An exposed β-strand poses a particular chemical problem: its backbone can hydrogen-bond to almost any extended peptide, so a binder's side chains must distinguish the oily and charged surfaces around it. The site here, on an IS200/IS605 family transposase from Acidobacteriota, offered such a strand, flanked by helices and loops. The binder was a 64-residue miniprotein. Nothing was measured experimentally; all structures and binding effects were computational predictions.

Target sequence: MNNMANTYSALFYHIVFSTKGRKRWITPDIEDRVWAYIGGVARAHGLIAIQVGGIEDHIHVLIMAKPIHSPSEIAKWLKGETSKWIHTEFDNMRSFQWQDGYGVFSVSKVKVPAVVEYIKGQRDHHSSEAFEDEYERMLERHGVEFDPQYLLG

Starting binder: MKKNILILSPPDEDAEEYLDHIIEQAQKDDFDLVIVTEEVLKFIDKSKYDIVKKKGYYIVKLKN

The two are predicted to dock like this:
Amino acid sequence: MNNMANTYSALFYHIVFSTKGRKRWITPDIEDRVWAYIGGVARAHGLIAIQVGGIEDHIHVLIMAKPIHSPSEIAKWLKGETSKWIHTEFDNMRSFQWQDGYGVFSVSKVKVPAVVEYIKGQRDHHSSEAFEDEYERMLERHGVEFDPQYLLG
Amino acid sequence: MKKNILILSPPDEDAEEYLDHIIEQAQKDDFDLVIVTEEVLKFIDKSKYDIVKKKGYYIVKLKN
């Protein structure tokens, strides 16, 4: 009897994406507004953004979703609606773009608190680590040894 | 990062039944790669997929 209509099941997705060319658009003076807007986009689509964070050149979002929500739709809403808002809100960011690709990592319920803390610590974490190295390390933590050129282009 | 990549790790018990749907939907959508851990293989209908074993993970693609 339980299938795609089970409204009490929860899926957790850790979604990662970057600015085009890793340009450092999202400066400390605007980042809180950007993170808040991303949370609002999620809420407007019936999702919960458990944690949003990042630094100048990339975003981490932990989303709680239902089985009916596809990961691609989620990423598309978060990236597309936020870039549209950025263009409208900030005169000096009309050329802002997200990079085309994104990563989505499923997260078990028991690991949600650890992912929340990881996202909260992004600025401290990146004092010495580039996004490419972080992404490779995330893949390794999920048991994936992958050619970085294949992933990063 | 230029590719859209979905990485599925072992789900919570109540989410196990949705894994095939998630993978199938990802193929219809714009994901370039769907990667799963070995534990995930136990919960999907492997006959639906071409599965490439790598070191520590598997790449899955719907047949066709």

In the starting model, the binder's first strand paired with the target's Tyr102, Val104 and Ser106 through Lys3, Ile5 and Ile7. Each trial mutated the binder and was compared with the baseline, the best design up to that point.

In trial 1, Pro10Asp made the predicted interaction stronger than in the starting design. This loop proline had only grazed target Ser108. Aspartate hydrogen-bonded to that serine and formed a salt bridge with target Lys111, so a carboxylate probably suited this polar, positive patch. Next door, binder Ser9 traded some of its bonding to target Ser106 for a hydrogen bond to His142. The mutant became the baseline.

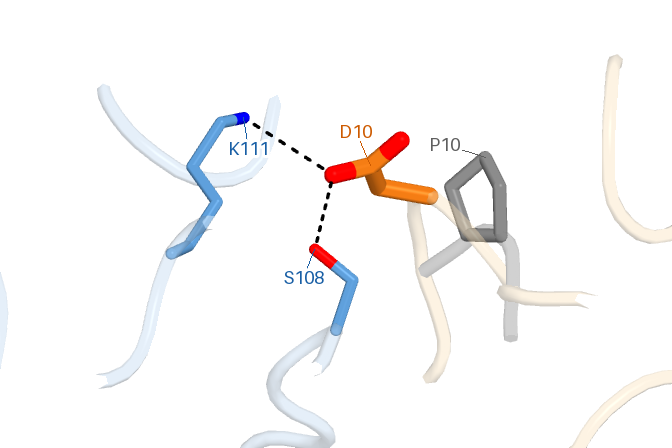
Pro10Asp beside target Ser108 and Lys111, with the old side chain gray, the new one orange and target residues blue. Here and below, any dashes link polar atoms that lie close in one sampled model; only those that persist from model to model count as bonds in the text.

In trial 2, Met1Leu did not appreciably alter the predicted association. Like methionine, the terminal leucine rested against target Gly101, Tyr102, Phe131 and Tyr135, losing contact with Gly103 but adding a backbone hydrogen bond to Gly101. Either hydrophobic residue apparently served this aromatic surface. Met1 stayed.

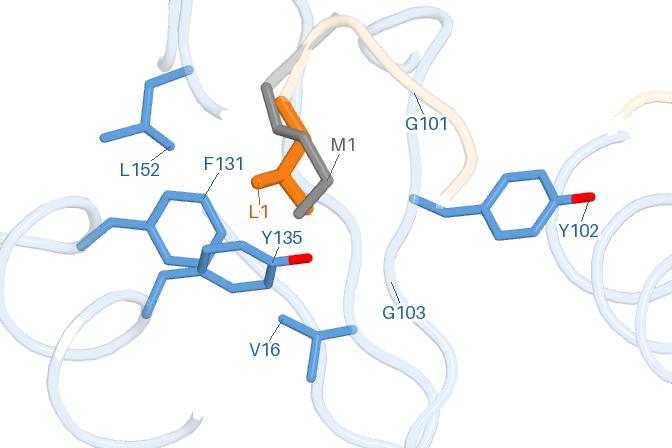
Met1Leu among target Gly101, Tyr102, Gly103, Phe131 and Tyr135.

In the Tyr18Ile variant of trial 3, predicted recognition was much poorer. From the binder's first helix, tyrosine had touched target Asn3, Met4 and Pro67 and hydrogen-bonded to the Asn3 backbone. Isoleucine touched Leu11 instead, and binder Asp12 and Asp14 lost their bonds to target Lys109. The shorter, branched side chain may have reseated the helix and its preceding loop. It was rejected.

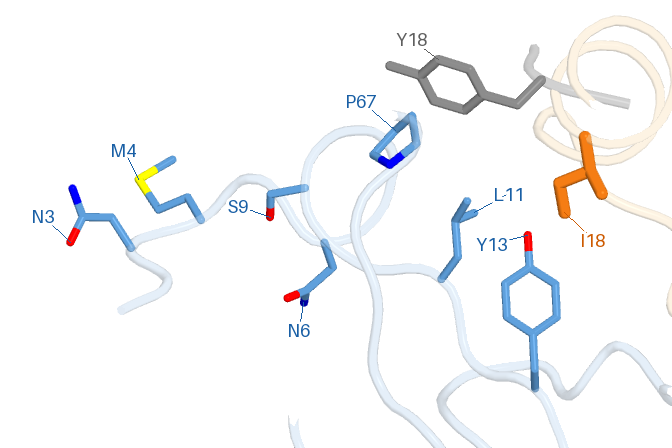
Tyr18Ile near target Asn3, Met4, Leu11 and Pro67.

Trial 4 combined Leu8Gln, Ile22Gln and Tyr57Ile, and this form was predicted to perform far worse than the baseline. The glutamines replaced marginal contacts with hydrogen bonds: strand residue 8 to target Ser106, and helix residue 22 to target Tyr13 and the Pro67 backbone. On the binder's fourth strand, Ile57 kept target Val144 but lost tyrosine's contacts with Glu145 and Phe146. The new bonds may not have repaid the loss of nonpolar surface, though no mutation could be blamed individually. None was kept.

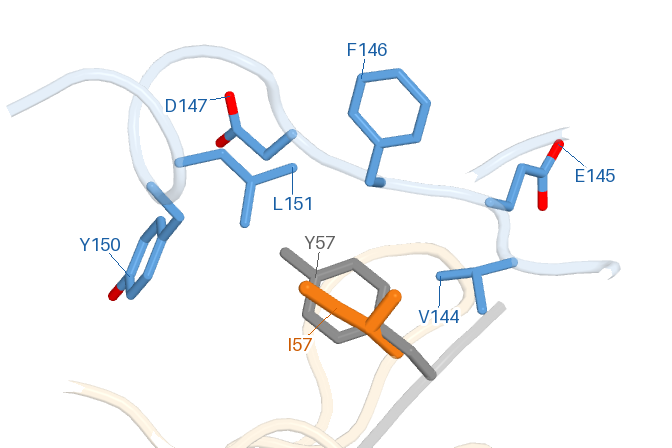
Tyr57Ile beside target Val144, Glu145 and Phe146.

For Ile7Asp, in trial 5, the model expected binding to fall sharply. Isoleucine had lain against target Phe105 and Leu139. Aspartate preserved the strand pairing and the Phe105 contact but lost Leu139, while binder Ser9 lost its bond to target His142. Stripping water from a charge in such oily surroundings was the likely cost. Ile7 was restored.

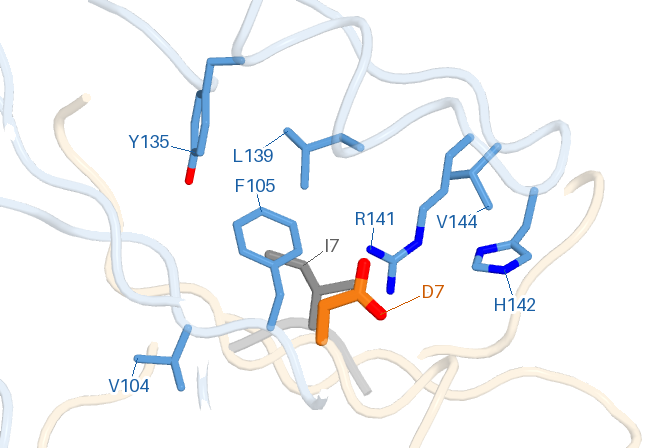
Ile7Asp near target Phe105, Leu139 and His142.

Trial 6, with Lys3Trp, Ile5Leu and Tyr57Phe, was predicted to be affinity-reducing. Strand residues 3 and 5 kept their backbone bonds, but tryptophan added no packing and leucine lost isoleucine's contact with target Tyr135. Phe57, lacking the hydroxyl, retained target Val144 but not Glu145 or Phe146. Poorer side-chain fit plausibly explained the decline, without singling out a position, and the set was dropped.

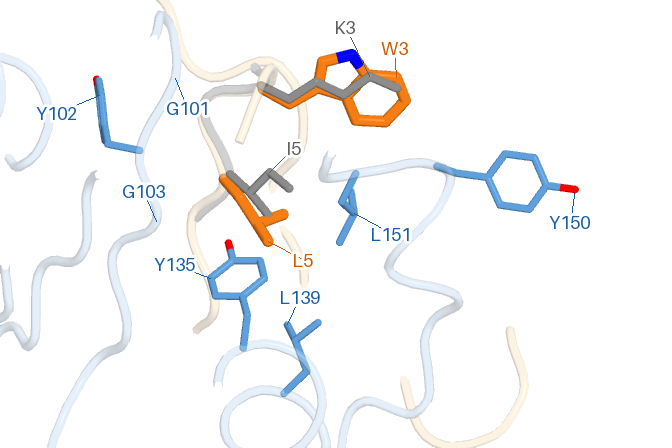
Ile5Leu and Lys3Trp near target Tyr102, Tyr135 and Tyr150.

In trial 7, Ile22Phe made the predicted interaction much weaker than the baseline's. Isoleucine had only brushed target Leu11 and Tyr13. The mutant could not be placed reliably on the target, so its contacts offered no explanation; crowding by the larger ring was only a guess. Ile22 remained.

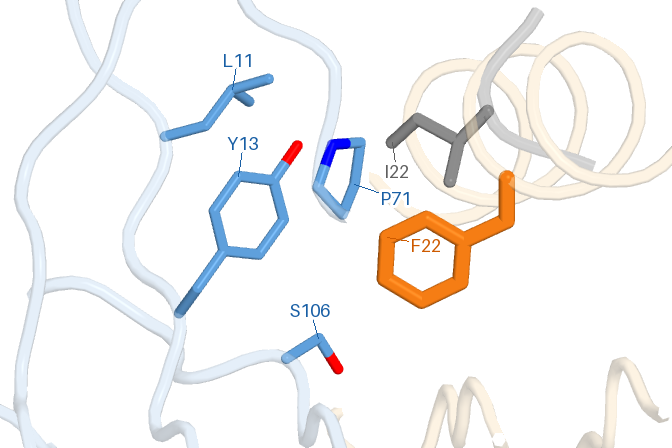
Ile22Phe near target Leu11, Tyr13 and Pro71.

In trial 8, Ile7Val, Phe31Val and Tyr57His together strengthened the predicted association. Val7 kept the strand pairing and target Phe105 but lost Leu139, as aspartate had, suggesting that charge had been the greater problem there. In a binder loop, Val31 gave up most of phenylalanine's packing against target Pro71, Ser72, Tyr102 and Val104.

His57 lost target Phe146 but held Val144 and Glu145, packed against Tyr150, and hydrogen-bonded to both Tyr150 and the Glu145 backbone. The binder's N-terminus also gained contacts with target Gln149 and Leu151. A ring able to both pack and hydrogen-bond offered a plausible explanation, but the credit could not be divided. All three mutations entered the baseline.

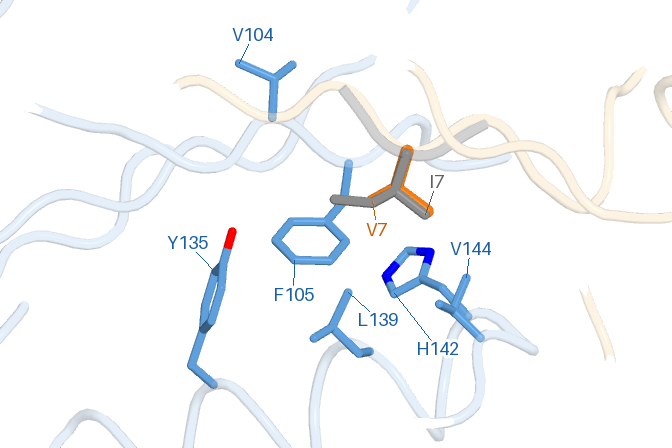
Ile7Val near target Val104, Phe105 and Leu139.

In trial 9, with His21Phe, Gln25Thr and Ile35Leu, predicted recognition was far poorer. On the helix, His21 had skimmed target Pro67, whereas phenylalanine met Met4 and Ser70; Thr25 retained glutamine's Ser70 contact. On the second strand, Leu35 kept target Val144 but lost Tyr150, and the binder's N-terminus lost contacts with target Gln149, Leu151 and Leu152. A looser hold on the target's tail may have outweighed the gains. The set was discarded.

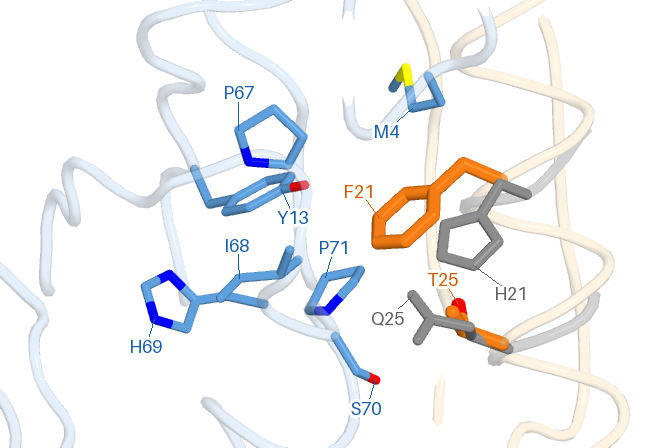
His21Phe and Gln25Thr near target Met4, Pro67 and Ser70.

The Asp12Glu, Asp30Asn and Leu33Thr form of trial 10 was expected to perform much worse than the baseline. Glu12 kept a hydrogen bond to the backbone of target Lys109 but lost the salt bridge and the Ser108 contact, so the same charge on a longer arm was apparently not equivalent. In another loop, Asn30 lost aspartate's contacts with target Lys76 and Tyr102. Strand residue Thr33 scarcely reached target Tyr150, on which leucine had rested. Any of these losses could have contributed, and the baseline stood.

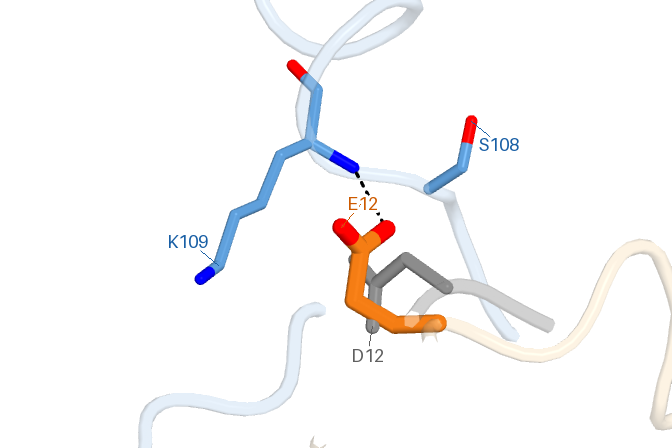
Asp12Glu beside target Ser108 and Lys109.

For Ser9Pro, in trial 11, binding was predicted to drop steeply. Just beyond the paired strand, serine had hydrogen-bonded to target Ser106 through its backbone and also to His142. Proline touched both but bonded to neither. It has no backbone NH or hydroxyl and restricts the chain, which probably made it a poor fit. Ser9 stayed.

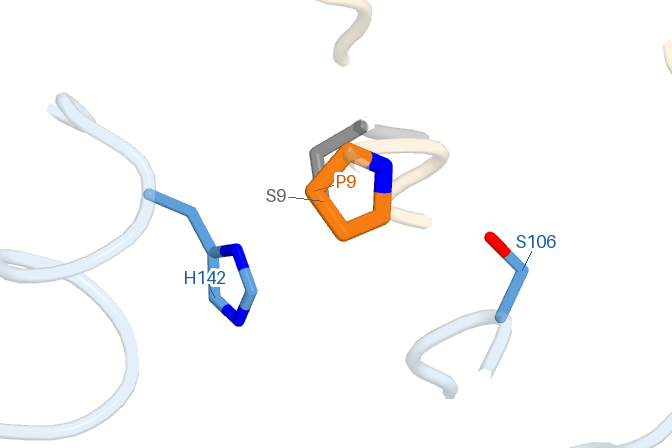
Ser9Pro beside target Ser106 and His142.

Trial 12 tested Asp30Leu, which was modelled as affinity-neutral. The contacts with target Lys76 and Tyr102 disappeared, as did binder Asp29's salt bridge to Lys76, while binder His21 and Asp29 found hydrogen bonds to target Pro67 and Ser70, respectively. Asp30's contacts thus seemed dispensable, casting suspicion on positions 12 and 33 in trial 10. Leucine was not adopted.

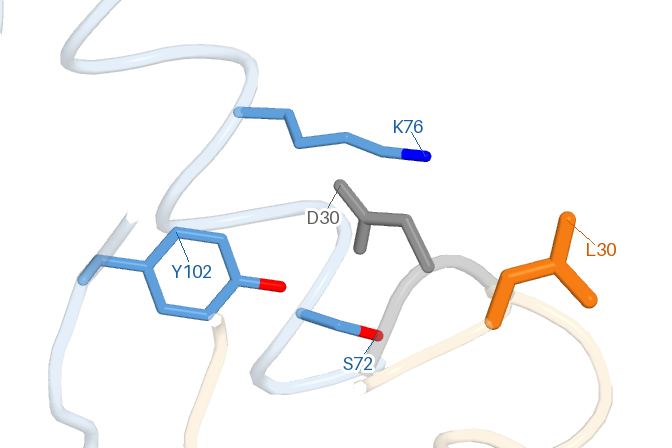
Asp30Leu near target Ser72, Lys76 and Tyr102.

In trial 13, Asn4Tyr, Ile5Met and Asp12Asn made the predicted interaction far weaker. Tyr4 packed against target Gly101 and Tyr102 but lost asparagine's hydrogen bond to the Tyr102 backbone. Met5 kept the strand pairing and added target Tyr135, yet binder Met1 lost several neighbors. Uncharged Asn12 gave up both the salt bridge and the hydrogen bond to target Lys109. This again suggested a role for Asp12, without isolating it. None was retained.

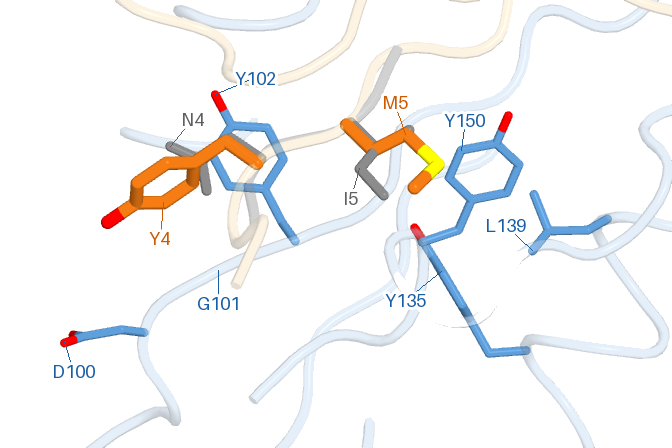
Ile5Met and Asn4Tyr near target Gly101, Tyr102, Tyr135 and Tyr150.

In trial 14, Lys2Asn left the predicted association essentially unaltered. Lysine had made a backbone bond to target Leu151 and touched Leu152 and Gly153. Asparagine instead hydrogen-bonded to target Gln99 and touched Asp100, so this terminal loop seemed able to exchange partners at little cost. Lys2 was kept.

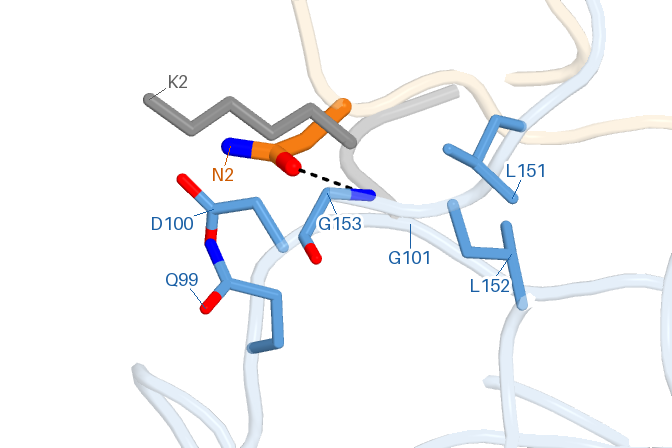
Lys2Asn near target Gln99, Asp100, Leu151, Leu152 and Gly153.

In the Gln25Arg variant of trial 15, predicted recognition was intact but no better. Arginine preserved the helix's contact with target Ser70 and added a salt bridge to Glu73. Competition from water may have cancelled the benefit of that charge pair. The baseline kept glutamine.

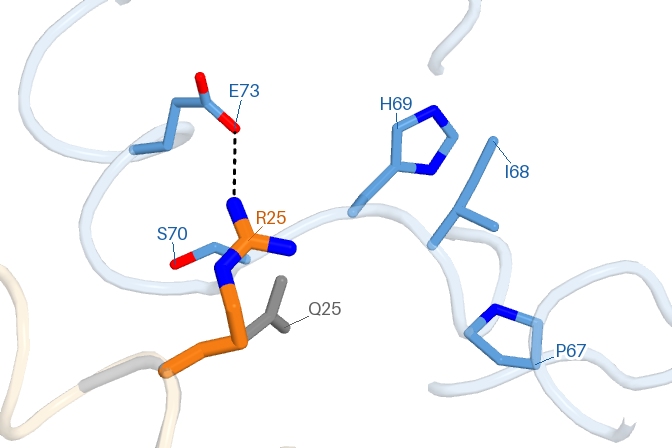
Gln25Arg beside target Ser70 and Glu73.

The Ile59Val form of trial 16 was expected to perform on a par with the baseline. On the fourth strand, both residues only grazed target Tyr150, so removing a methyl group presumably sacrificed little. It was not carried forward.

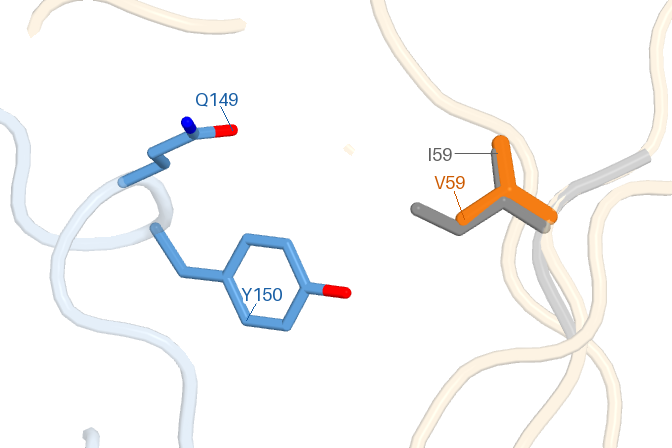
Ile59Val near target Gln149 and Tyr150.

For Asn4Ser, Asp14Asn and Asp30Leu, in trial 17, the model expected binding to fall. Ser4 still touched target Tyr102 but lost the hydrogen bond to its backbone. In the first helix, Asn14 exchanged a salt bridge with target Lys109 for a hydrogen bond to the target's Ala10 backbone. Leu30 again made no lasting contact. Since it had been neutral alone, positions 4 and 14 were the likelier causes. The set was rejected.

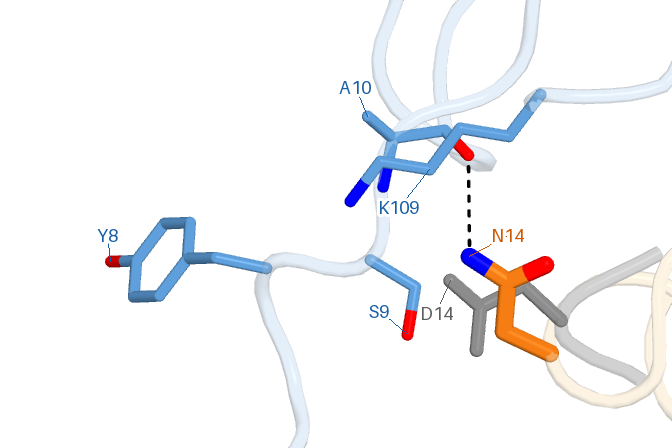
Asp14Asn near target Ala10 and Lys109.

The best design overall came from trial 8. It carried Ile7Val, Pro10Asp, Phe31Val and Tyr57His, had a confidently modelled interface, and was predicted to bind far better than the start.

Final binder: MKKNILVLSDPDEDAEEYLDHIIEQAQKDDVDLVIVTEEVLKFIDKSKYDIVKKKGHYIVKLKN

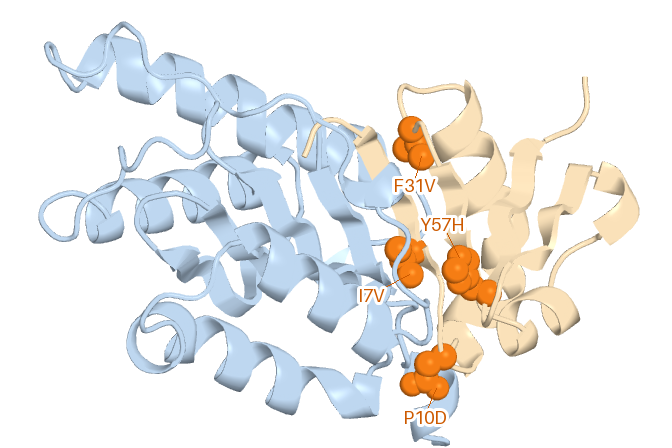
The final complex, with the target pale blue, the binder pale orange and the side chains that differ from the start as orange spheres.

The predictions favored a binder strand paired with target Tyr102, Val104 and Ser106, with a small hydrophobic residue at binder position 7 against target Phe105 and a hydrogen-bonding serine at 9. They favored aspartate at 10, facing target Ser108 and Lys111, and, less certainly, at 12 and 14, facing target Lys109. On the helix, they preferred tyrosine at 18 and isoleucine at 22. Evidence from combined mutations also supported binder Asn4 and Ile5 along the strand, and Leu33, Ile35 and His57 against the target's tail around Val144 and Tyr150.

Binder positions 1, 2, 25, 30 and 59 tolerated the single substitutions tried, without gain. The predictions argued against a negative charge at 7, proline at 9, isoleucine at 18 and phenylalanine at 22, and against assuming that an extra hydrogen bond or salt bridge would improve binding.